# Substitutions in a minibinder against a Macrostomum lignano FABP domain-containing protein

Target, the FABP domain-containing protein of Macrostomum lignano: MANSELFGKWSSYRDENLEAVFTAMGVSWIGKKLGSKLNVSVSIEDASSGGSEEVQLSVKSLVLNTETRLPIDSIARWNGGTSTELNCLACWEDGKLVIHMGEAASAEELKRSGRKQVRELLDSGELLLTIIWDGITAKRWFRRD

Starting minibinder: MDVKEEILKALGKGDTALAKRVAKRHARRWAKENGVELTAEQLDRLADAIVEDLKEEERRRRQ

Here is the predicted structure of the unmutated complex.
């Protein structure tokens, strides 16, 4: 079930273990050092029309701007902040926006890939991004703008 | 020599200014390769952060 409280604009202020997950994702040494030191702004918007559910996810930083439109419960191509596009499946799971990523062409296999991003609203009103990649977990905390 | 080793070499000589210059050069190259614009002030802060990370990592290795 969609959580409309996740929609809005958010600014990061704290992170954990970003360098480790960037290393697991194959980001260059200089890229992970720069990426882990830069705050990011994120916009999550409802982009649904008719019967088609979609979210628009925009990430803006001093060094990177990216924007993607992800259908809910349908596979789409997206790089997830990496250099390589993957199959991505965005789902609402217990009020969390979960994006599964991988090489598989089926939703079931993507959900088992071990590679995902989870966005959730904390009781504090903050947004938590959890990145899971091949057994490595990183977190990033955001305040609403 | 890779960028991490080049910076560590300067730090091993006690030349923090050189280490920072090396870090800035590589950050600038990375920005150009990724289509990113960084001001001189942003590069300066990022280079300081990179050098401080390596100093901390080296301190942990010696313990």
């Amino acid at each position: 079930m969609a959580n409309s409280e996740l929609f809005g604009k958010w600014s990061s202020y704290r992170d954990e273990n970003l360098e480790a997950v960037f290393t697991a994702m194959g980001v260059s040494w200089i890229g992970k050092k720069l990426g882990s030191k830069l705050n990011v702004s994120v916009s999550i918007e409802d982009a649904s029309s008719g019967g088609s559910e979609e979210v628009q996810l925009s990430v803006k930083s001093l060094v990177l701007n990216t924007e993607t439109r992800l259908p809910i419960d349908s596979i789409a191509r997206w790089n997830g902040g990496t250099s390589t596009e993957l199959n991505c499946l965005a789902c609402w799971e217990d009020g969390k926006l979960v994006i599964h990523m991988g090489e598989a062409a089926s939703a079931e296999e993507l959900k088992r890939s071990g590679r995902k991003q989870v966005r959730e609203l904390l009781d504090s009103g903050e947004l938590l991004l959890t990145i899971i990649w091949d057994g490595i977990t990183a977190k990033r905390w955001f305040r609403r703008d | 020599m890779d960028v991490k080793e080049e910076i560590l070499k300067a730090l091993g000589k006690g030349d923090t200014a050189l280490a920072k210059r090396v870090a800035k050069r590589h950050a600038r190259r990375w920005a150009k390769e990724n289509g990113v614009e960084l001001t001189a002030e942003q590069l300066d802060r990022l280079a300081d952060a990179i050098v401080e990370d390596l100093k901390e990592e080296e301190r942990r290795r010696r313990q």

All structures and binding effects described here are computed, and none has been measured.

## Variant 1: W to F at position 30, Q to T at position 42

Two binder residues change together. W30, in the second helix, lies against target I30, G31 and L34, while Q42, in the third, touches target L62.

Predicted affinity rises sharply, making this the best design so far. F30 keeps the tryptophan's partners and adds target V63, whereas T42 has no lasting contact. Binder A31 and N34 also engage the target's V63–N65 stretch. The smaller ring may let the helix settle against this nonpolar surface, but neither substitution is tested alone.

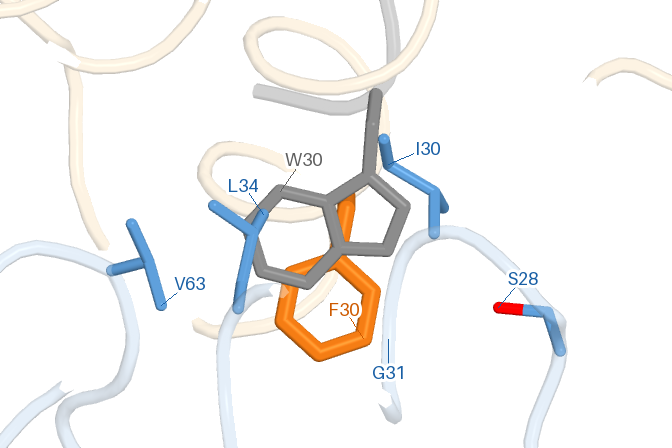
W to F at position 30 near target I30, G31, L34 and V63, with the old side chain gray, the new one orange and target residues blue. In every panel, a dashed line is a polar contact in that particular model; the text goes by what most predictions agree on, which may be fewer bonds.

## Variant 2: V to K at position 36

Binder V36, in the loop between the second and third helices, touches target V63 and L64.

Lysine comes out ahead in the prediction and is carried forward. It runs along target L62 through N65 and hydrogen-bonds to the backbone of target S61. Lysine probably suits this loop because its long hydrocarbon stem can cover nonpolar side chains while its amino group reaches a backbone oxygen.

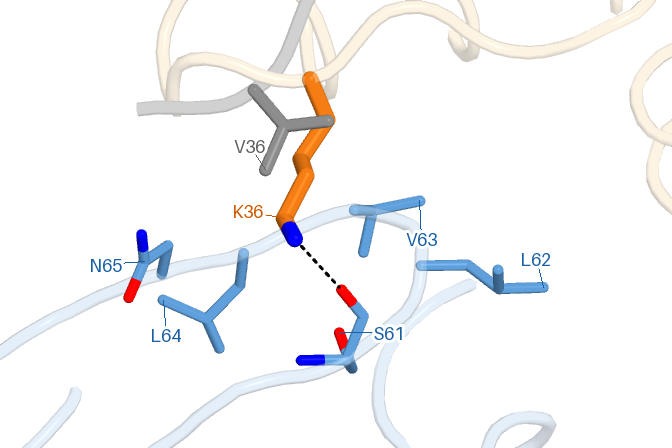
V to K at position 36, beside target S61 through N65.

## Variant 3: E to N at position 57

Binder E57, in the third helix, forms a salt bridge with target K33 but also lies near the like-charged target E19.

Predicted binding is reduced, so glutamate stays. N57 only grazes K33, and binder A27 and L38 lose their target contacts. The missing salt bridge may contribute, but contacts also change well away from it, leaving the cause uncertain.

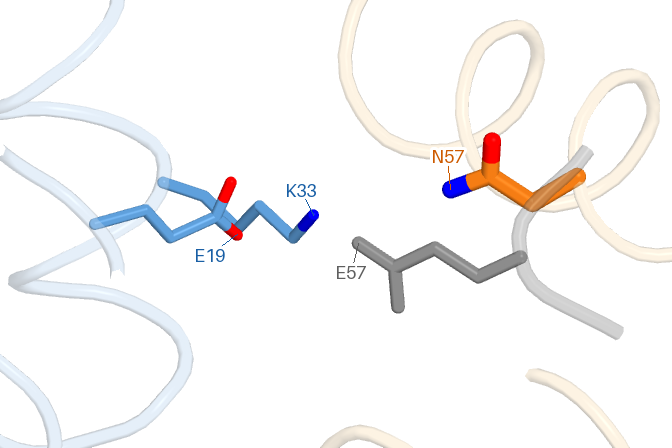
E to N at position 57, with target E19 and K33.

## Variant 4: K to R at position 4

Binder K4, in the first helix, rests against target W29.

Predicted binding is essentially unchanged, and the substitution is not adopted. Arginine meets the same ring, and either long, positively charged side chain seems able to lie along it.

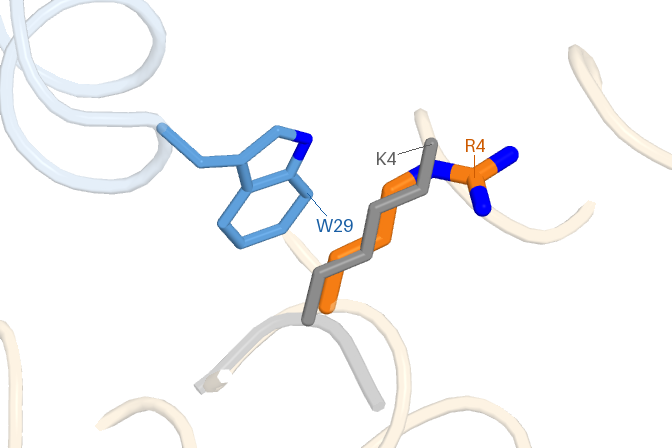
K to R at position 4, next to target W29.

## Variant 5: K to L at position 4, I to V at position 7

Binder K4 and I7 both contact target W29 from the first helix.

The pair is disfavored by the calculation and dropped. L4 still reaches W29, but the shorter V7 no longer does so consistently. Poorer coverage of the tryptophan is a plausible cause, as is losing a positive charge near its ring.

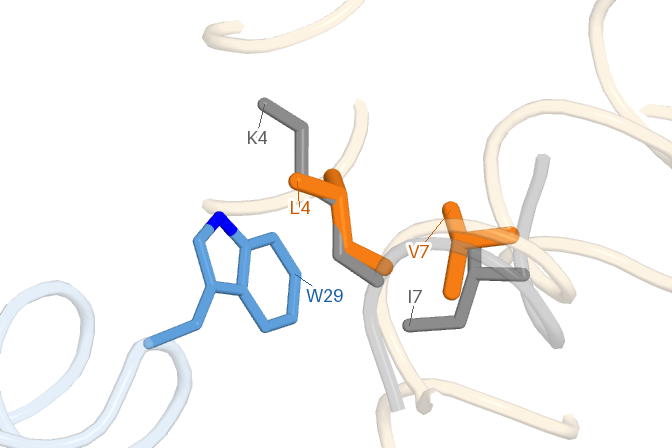
K to L at position 4 and I to V at position 7, with target W29.

## Variant 6: K to M at position 36, I to L at position 50, E to H at position 57

Binder K36 lines the target's S61–N65 loop, I50 touches target W29, and E57 pairs with target K33.

This variant comes out behind in the prediction and is set aside. The binder shifts its pose. M36 touches target L34, V63 and L64 but lacks the hydrogen bond to S61, L50 spreads onto target I30 and K33, and H57 disengages. The second helix also loses contacts with target I30 and L34. No single substitution can be blamed for the rearrangement.

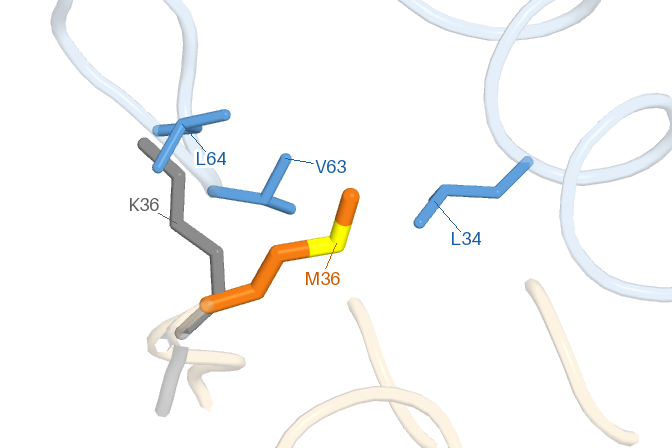
K to M at position 36 near target L34, V63 and L64, with the old binder laid onto the new pose.

## Variant 7: F to I at position 30

Binder F30 covers target I30, G31, L34 and V63.

Predicted affinity holds level, and phenylalanine remains. The isoleucine keeps target I30 and L34 but gives up G31 and V63, while binder V3 and N34 gain contacts nearby. A sizeable nonpolar side chain appears sufficient here, even without a ring.

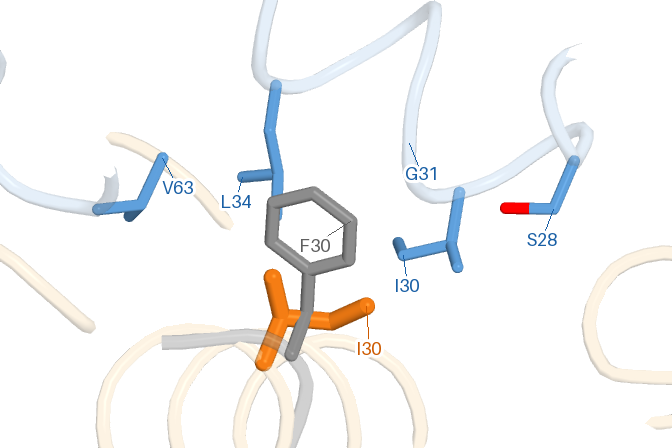
F to I at position 30, facing target I30, G31, L34 and V63.

## Variant 8: L to M at position 54, E to M at position 57

In the binder's third helix, L54 touches target W29, and E57 sits between target K33 and E19.

The calculation shows no preference, so neither methionine is kept. M54 preserves the W29 contact, while M57 makes no persistent one. The salt bridge from position 57 therefore looks dispensable, perhaps because repulsion from E19 offsets it, and its loss alone is unlikely to explain variant 3.

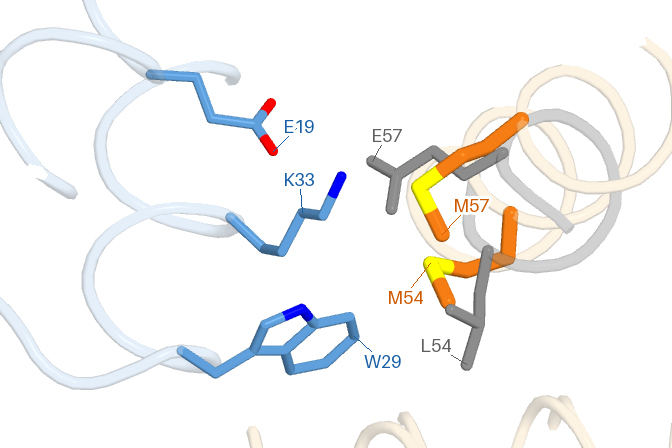
L to M at position 54 and E to M at position 57, with target E19, W29 and K33.

## Variant 9: K to R at position 4, R to A at position 61

Binder K4 lies on target W29. R61, near the end of the third helix, has no regular partner on the target.

Predicted binding is improved, and this becomes the best design so far. R4 touches W29, and A61 stays clear of the target. Since arginine at position 4 was neutral alone, the gain presumably comes from A61 or the combination. The contacts do not explain it.

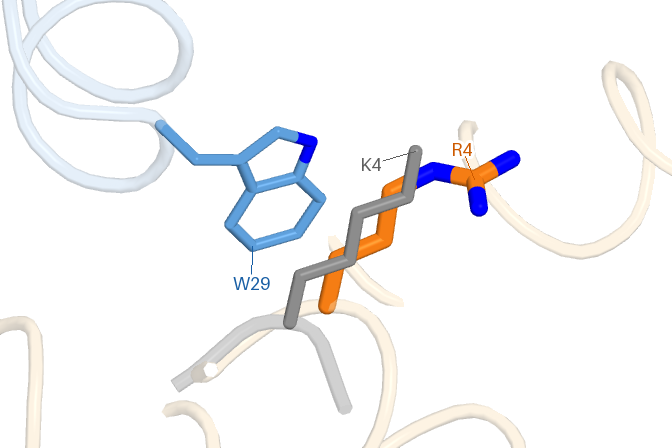
K to R at position 4, against target W29.

## Variant 10: I to V at position 50

Binder I50 now contacts target W29, K33 and K37.

Predicted affinity falls, and isoleucine is retained. V50 touches target W29 and I30 but leaves both lysines, and binder K36 loses its hydrogen bond to target S61. In these surroundings, the smaller side chain may leave the interface underfilled.

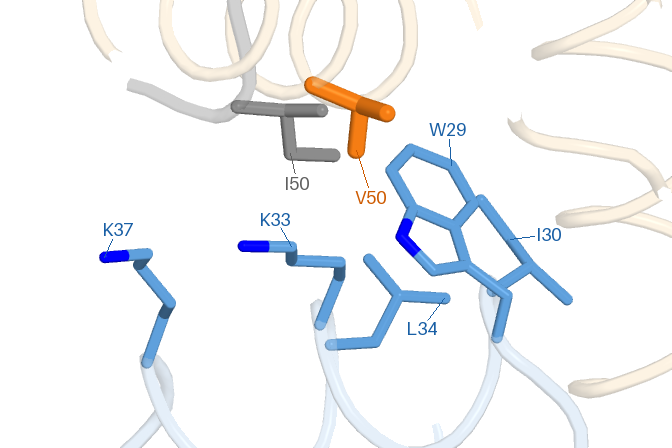
I to V at position 50, among target W29, I30, K33, L34 and K37.

## Variant 11: D to E at position 53

Binder D53, in the third helix, forms salt bridges with target K33 and K37, close to the negative charge of target E19.

The variant is strongly disfavored by the calculation and discarded. E53 keeps these salt bridges, yet binder A27 leaves target L34 and binder K36 loses a hydrogen bond to target N65. With this set of neighbors, the longer side chain may push the binder into a poorer fit.

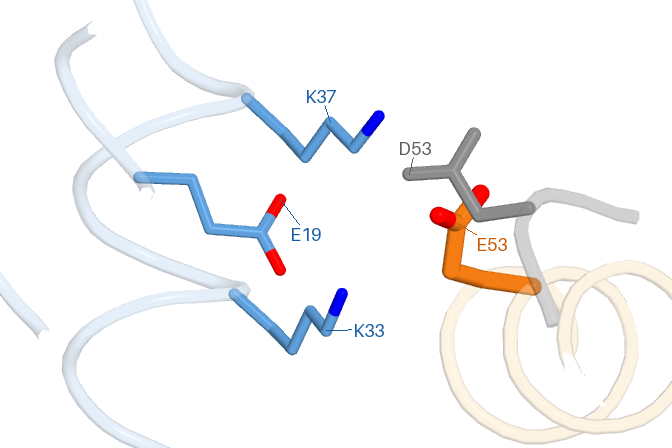
D to E at position 53, with target E19, K33 and K37.

## Variant 12: L to R at position 18, D to E at position 53

Binder L18, in the second helix, lies outside the interface, while D53 bridges target K33 and K37.

Predicted binding is greatly reduced, and both substitutions are dropped. R18 does not engage the target, and E53 pairs only with K37. The other contacts change as in variant 11, suggesting that glutamate again drives the loss.

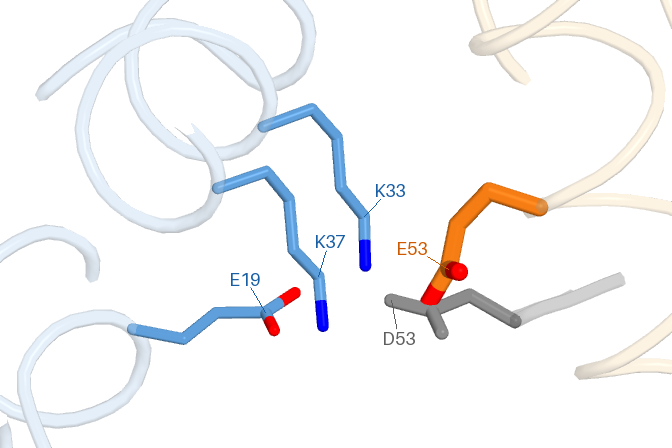
D to E at position 53, near target E19, K33 and K37.

## Variant 13: F to A at position 30, A to L at position 49

Binder F30 spans target I30, G31, L34 and V63, and binder A49 touches target K37.

The pair comes out far behind in the prediction and is rejected. A30 only brushes target I30 and L34, L49 keeps the K37 contact, and binder K36 loses hold of target L62 and N65. The space vacated by the ring is the likeliest cause, although leucine may contribute.

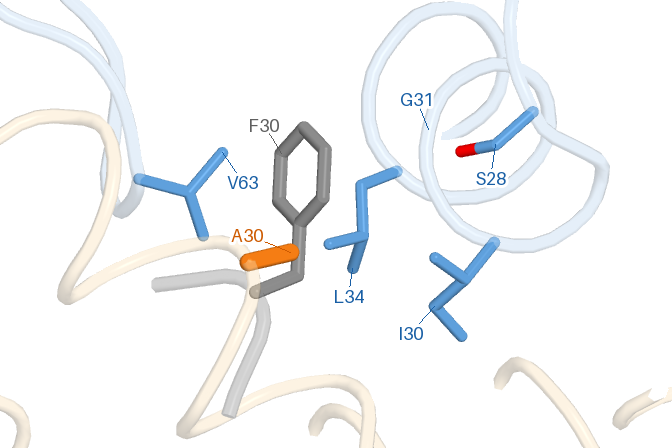
F to A at position 30, opposite target I30, G31, L34 and V63.

## Variant 14: A to F at position 23, I to V at position 50, D to E at position 53

Binder A23, in the second helix, makes no sustained contact with the target. I50 touches target W29, K33 and K37, and D53 pairs with both lysines.

Predicted affinity rises, and all three substitutions enter the best design so far. F23 reaches target W29 and I30. V50 keeps the isoleucine's partners and E53 keeps the salt bridges, while binder E57 leaves target K33 and E19.

V50 and E53 each lowered predicted affinity alone. The new ring may supply enough nonpolar packing to accommodate them, or the shorter and longer side chains may complement each other. F23 is never tested alone, so the credit belongs to the combination.

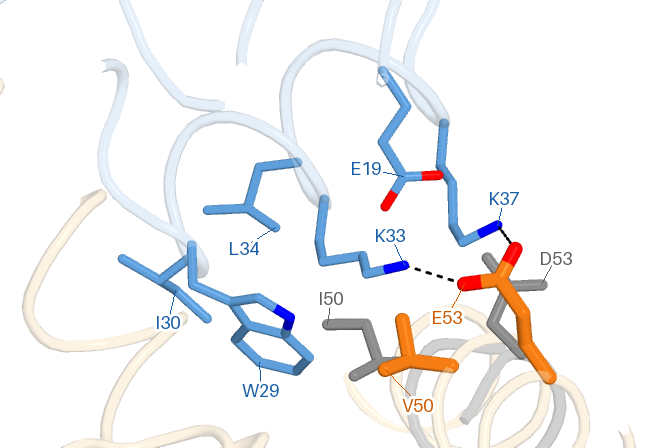
I to V at position 50 and D to E at position 53, with target E19, W29, K33 and K37.

## Variant 15: F to M at position 30, T to D at position 42, V to I at position 50

Binder F30 covers target I30, G31, L34 and V63, T42 skims target L62, and V50 meets target W29, K33 and K37.

The calculation disfavors this set, and it is not kept. M30 misses V63, D42 lies against L62, and I50 has the valine's partners. Binder K36 loses its hydrogen bond to target N65. A carboxylate beside leucine or a more flexible residue at position 30 could be costly, but the effects cannot be separated.

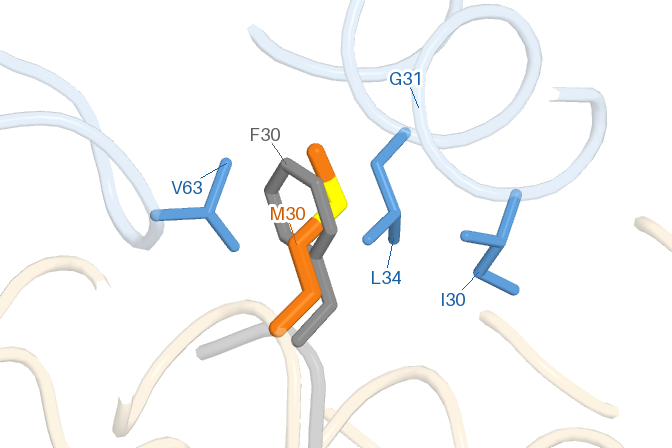
F to M at position 30, with target I30, G31, L34 and V63.

## Variant 16: V to D at position 3, A to H at position 27

Binder V3 touches target W29, and binder A27 sits against target L34.

Predicted affinity falls steeply, and the variant is discarded. The calculation cannot place the binder reliably, so no new contacts can be described. Either a negative charge beside tryptophan or a bulky polar ring in alanine's place could plausibly disrupt the fit.

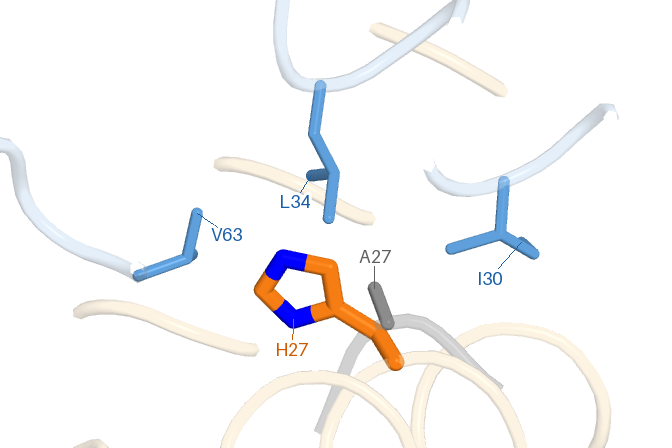
A to H at position 27, near target I30, L34 and V63.

## Variant 17: A to F at position 31

Binder A31, in the second helix, touches target V63.

Phenylalanine is heavily disfavored by the calculation, so alanine stays. The ring contacts target L34 as well as V63, but binder L38 loses V63. It probably crowds an already filled space, showing that added nonpolar contact need not help.

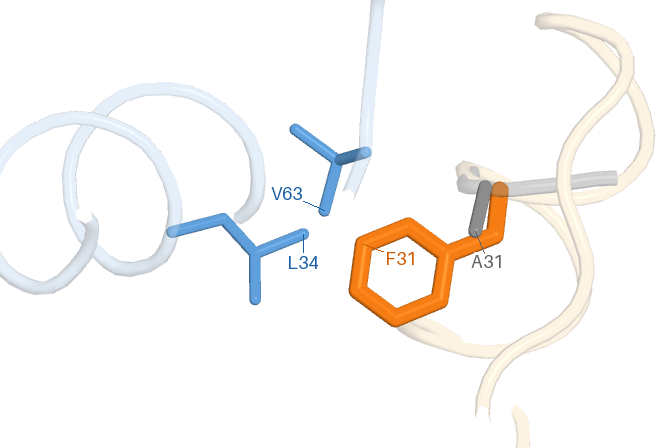
A to F at position 31, beside target L34 and V63.

## Variant 18: A to P at position 10, A to G at position 19

Binder A10 and A19, in the first and second helices, both lie outside the interface.

Predicted binding is about the same, and the alanines remain. Neither replacement engages the target. Proline and glycine often destabilize helices, so this result should not be read as evidence that folding is unaffected.

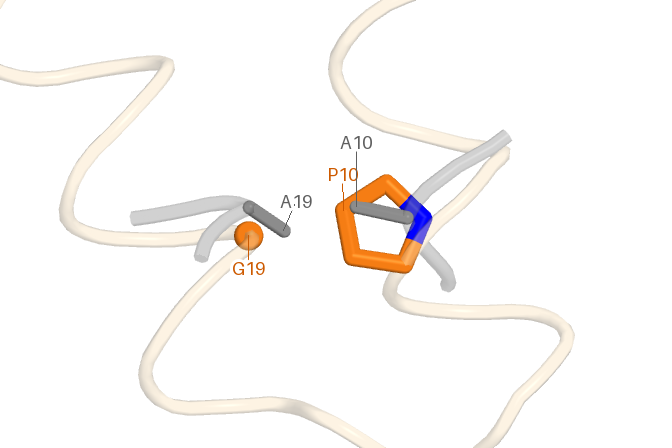
A to P at position 10 and A to G at position 19, with no target residue close enough to be drawn.

## Variant 19: F to Y at position 30

Binder F30 rests on target I30, G31, L34 and V63.

Predicted affinity barely moves, and phenylalanine is kept. Tyrosine touches the same residues, and its hydroxyl appears to be tolerated without adding anything.

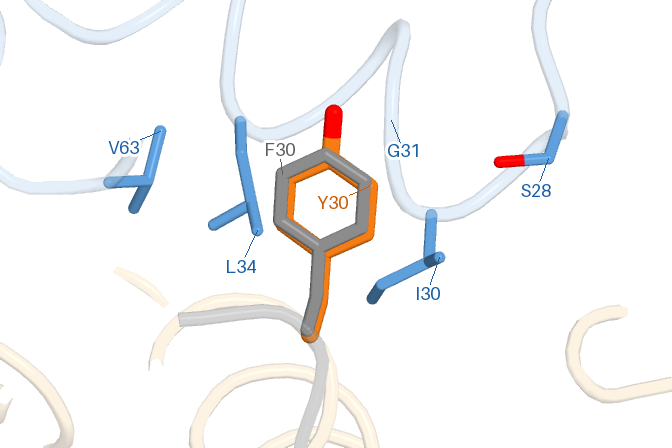
F to Y at position 30, against target I30, G31, L34 and V63.

## The final design

The best design overall is variant 14, which comes out far ahead of the start in the prediction and has a confidently modelled interface. Its substituted residues are R4, F23, F30, K36, T42, V50, E53 and A61.

Final sequence: MDVREEILKALGKGDTALAKRVFKRHARRFAKENGKELTAETLDRLADAVVEELKEEERRARQ

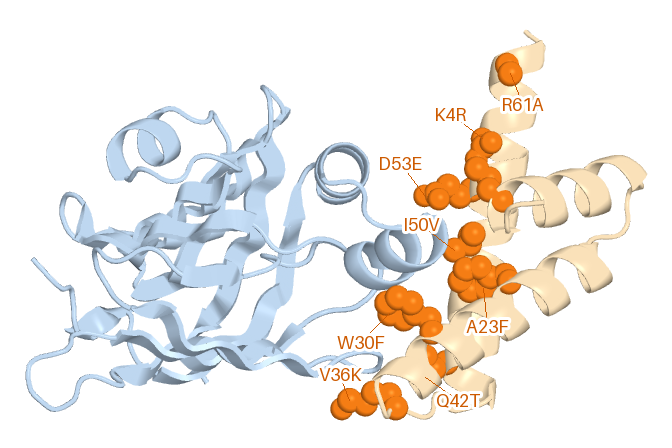
The whole final complex, with the target pale blue, the binder pale orange and side chains that differ from the start as orange spheres.

## What the predictions favor against this target

The predictions favor nonpolar coverage of the target's helical W29, I30 and L34. Binder V3, I7, F23, V50 and L54 surround W29, joined by R4, where lysine also serves. Binder position 30 needs a substantial hydrophobic side chain, with F, I and Y performing alike. Small residues appear to suit positions 27 and 31, which sit against target L34 and V63 respectively.

Along the target's S61–N65 loop, the calculation favors lysine at binder position 36, combining a nonpolar stem with a hydrogen-bonding tip, alongside binder L38. Target K33 and K37 are met by an acidic residue at binder position 53, while the salt bridge from position 57 appears optional. Positions 23, 50 and 53 are best chosen together, since V50 and E53 are favored only when combined with each other and F23.

The clearest things to avoid are a large ring at binder position 31 and an isolated change to valine at 50 or glutamate at 53. Alanine at 30, valine at 7, aspartate at 3 and histidine at 27 are also suspect, although each is disfavored only in combination with another substitution.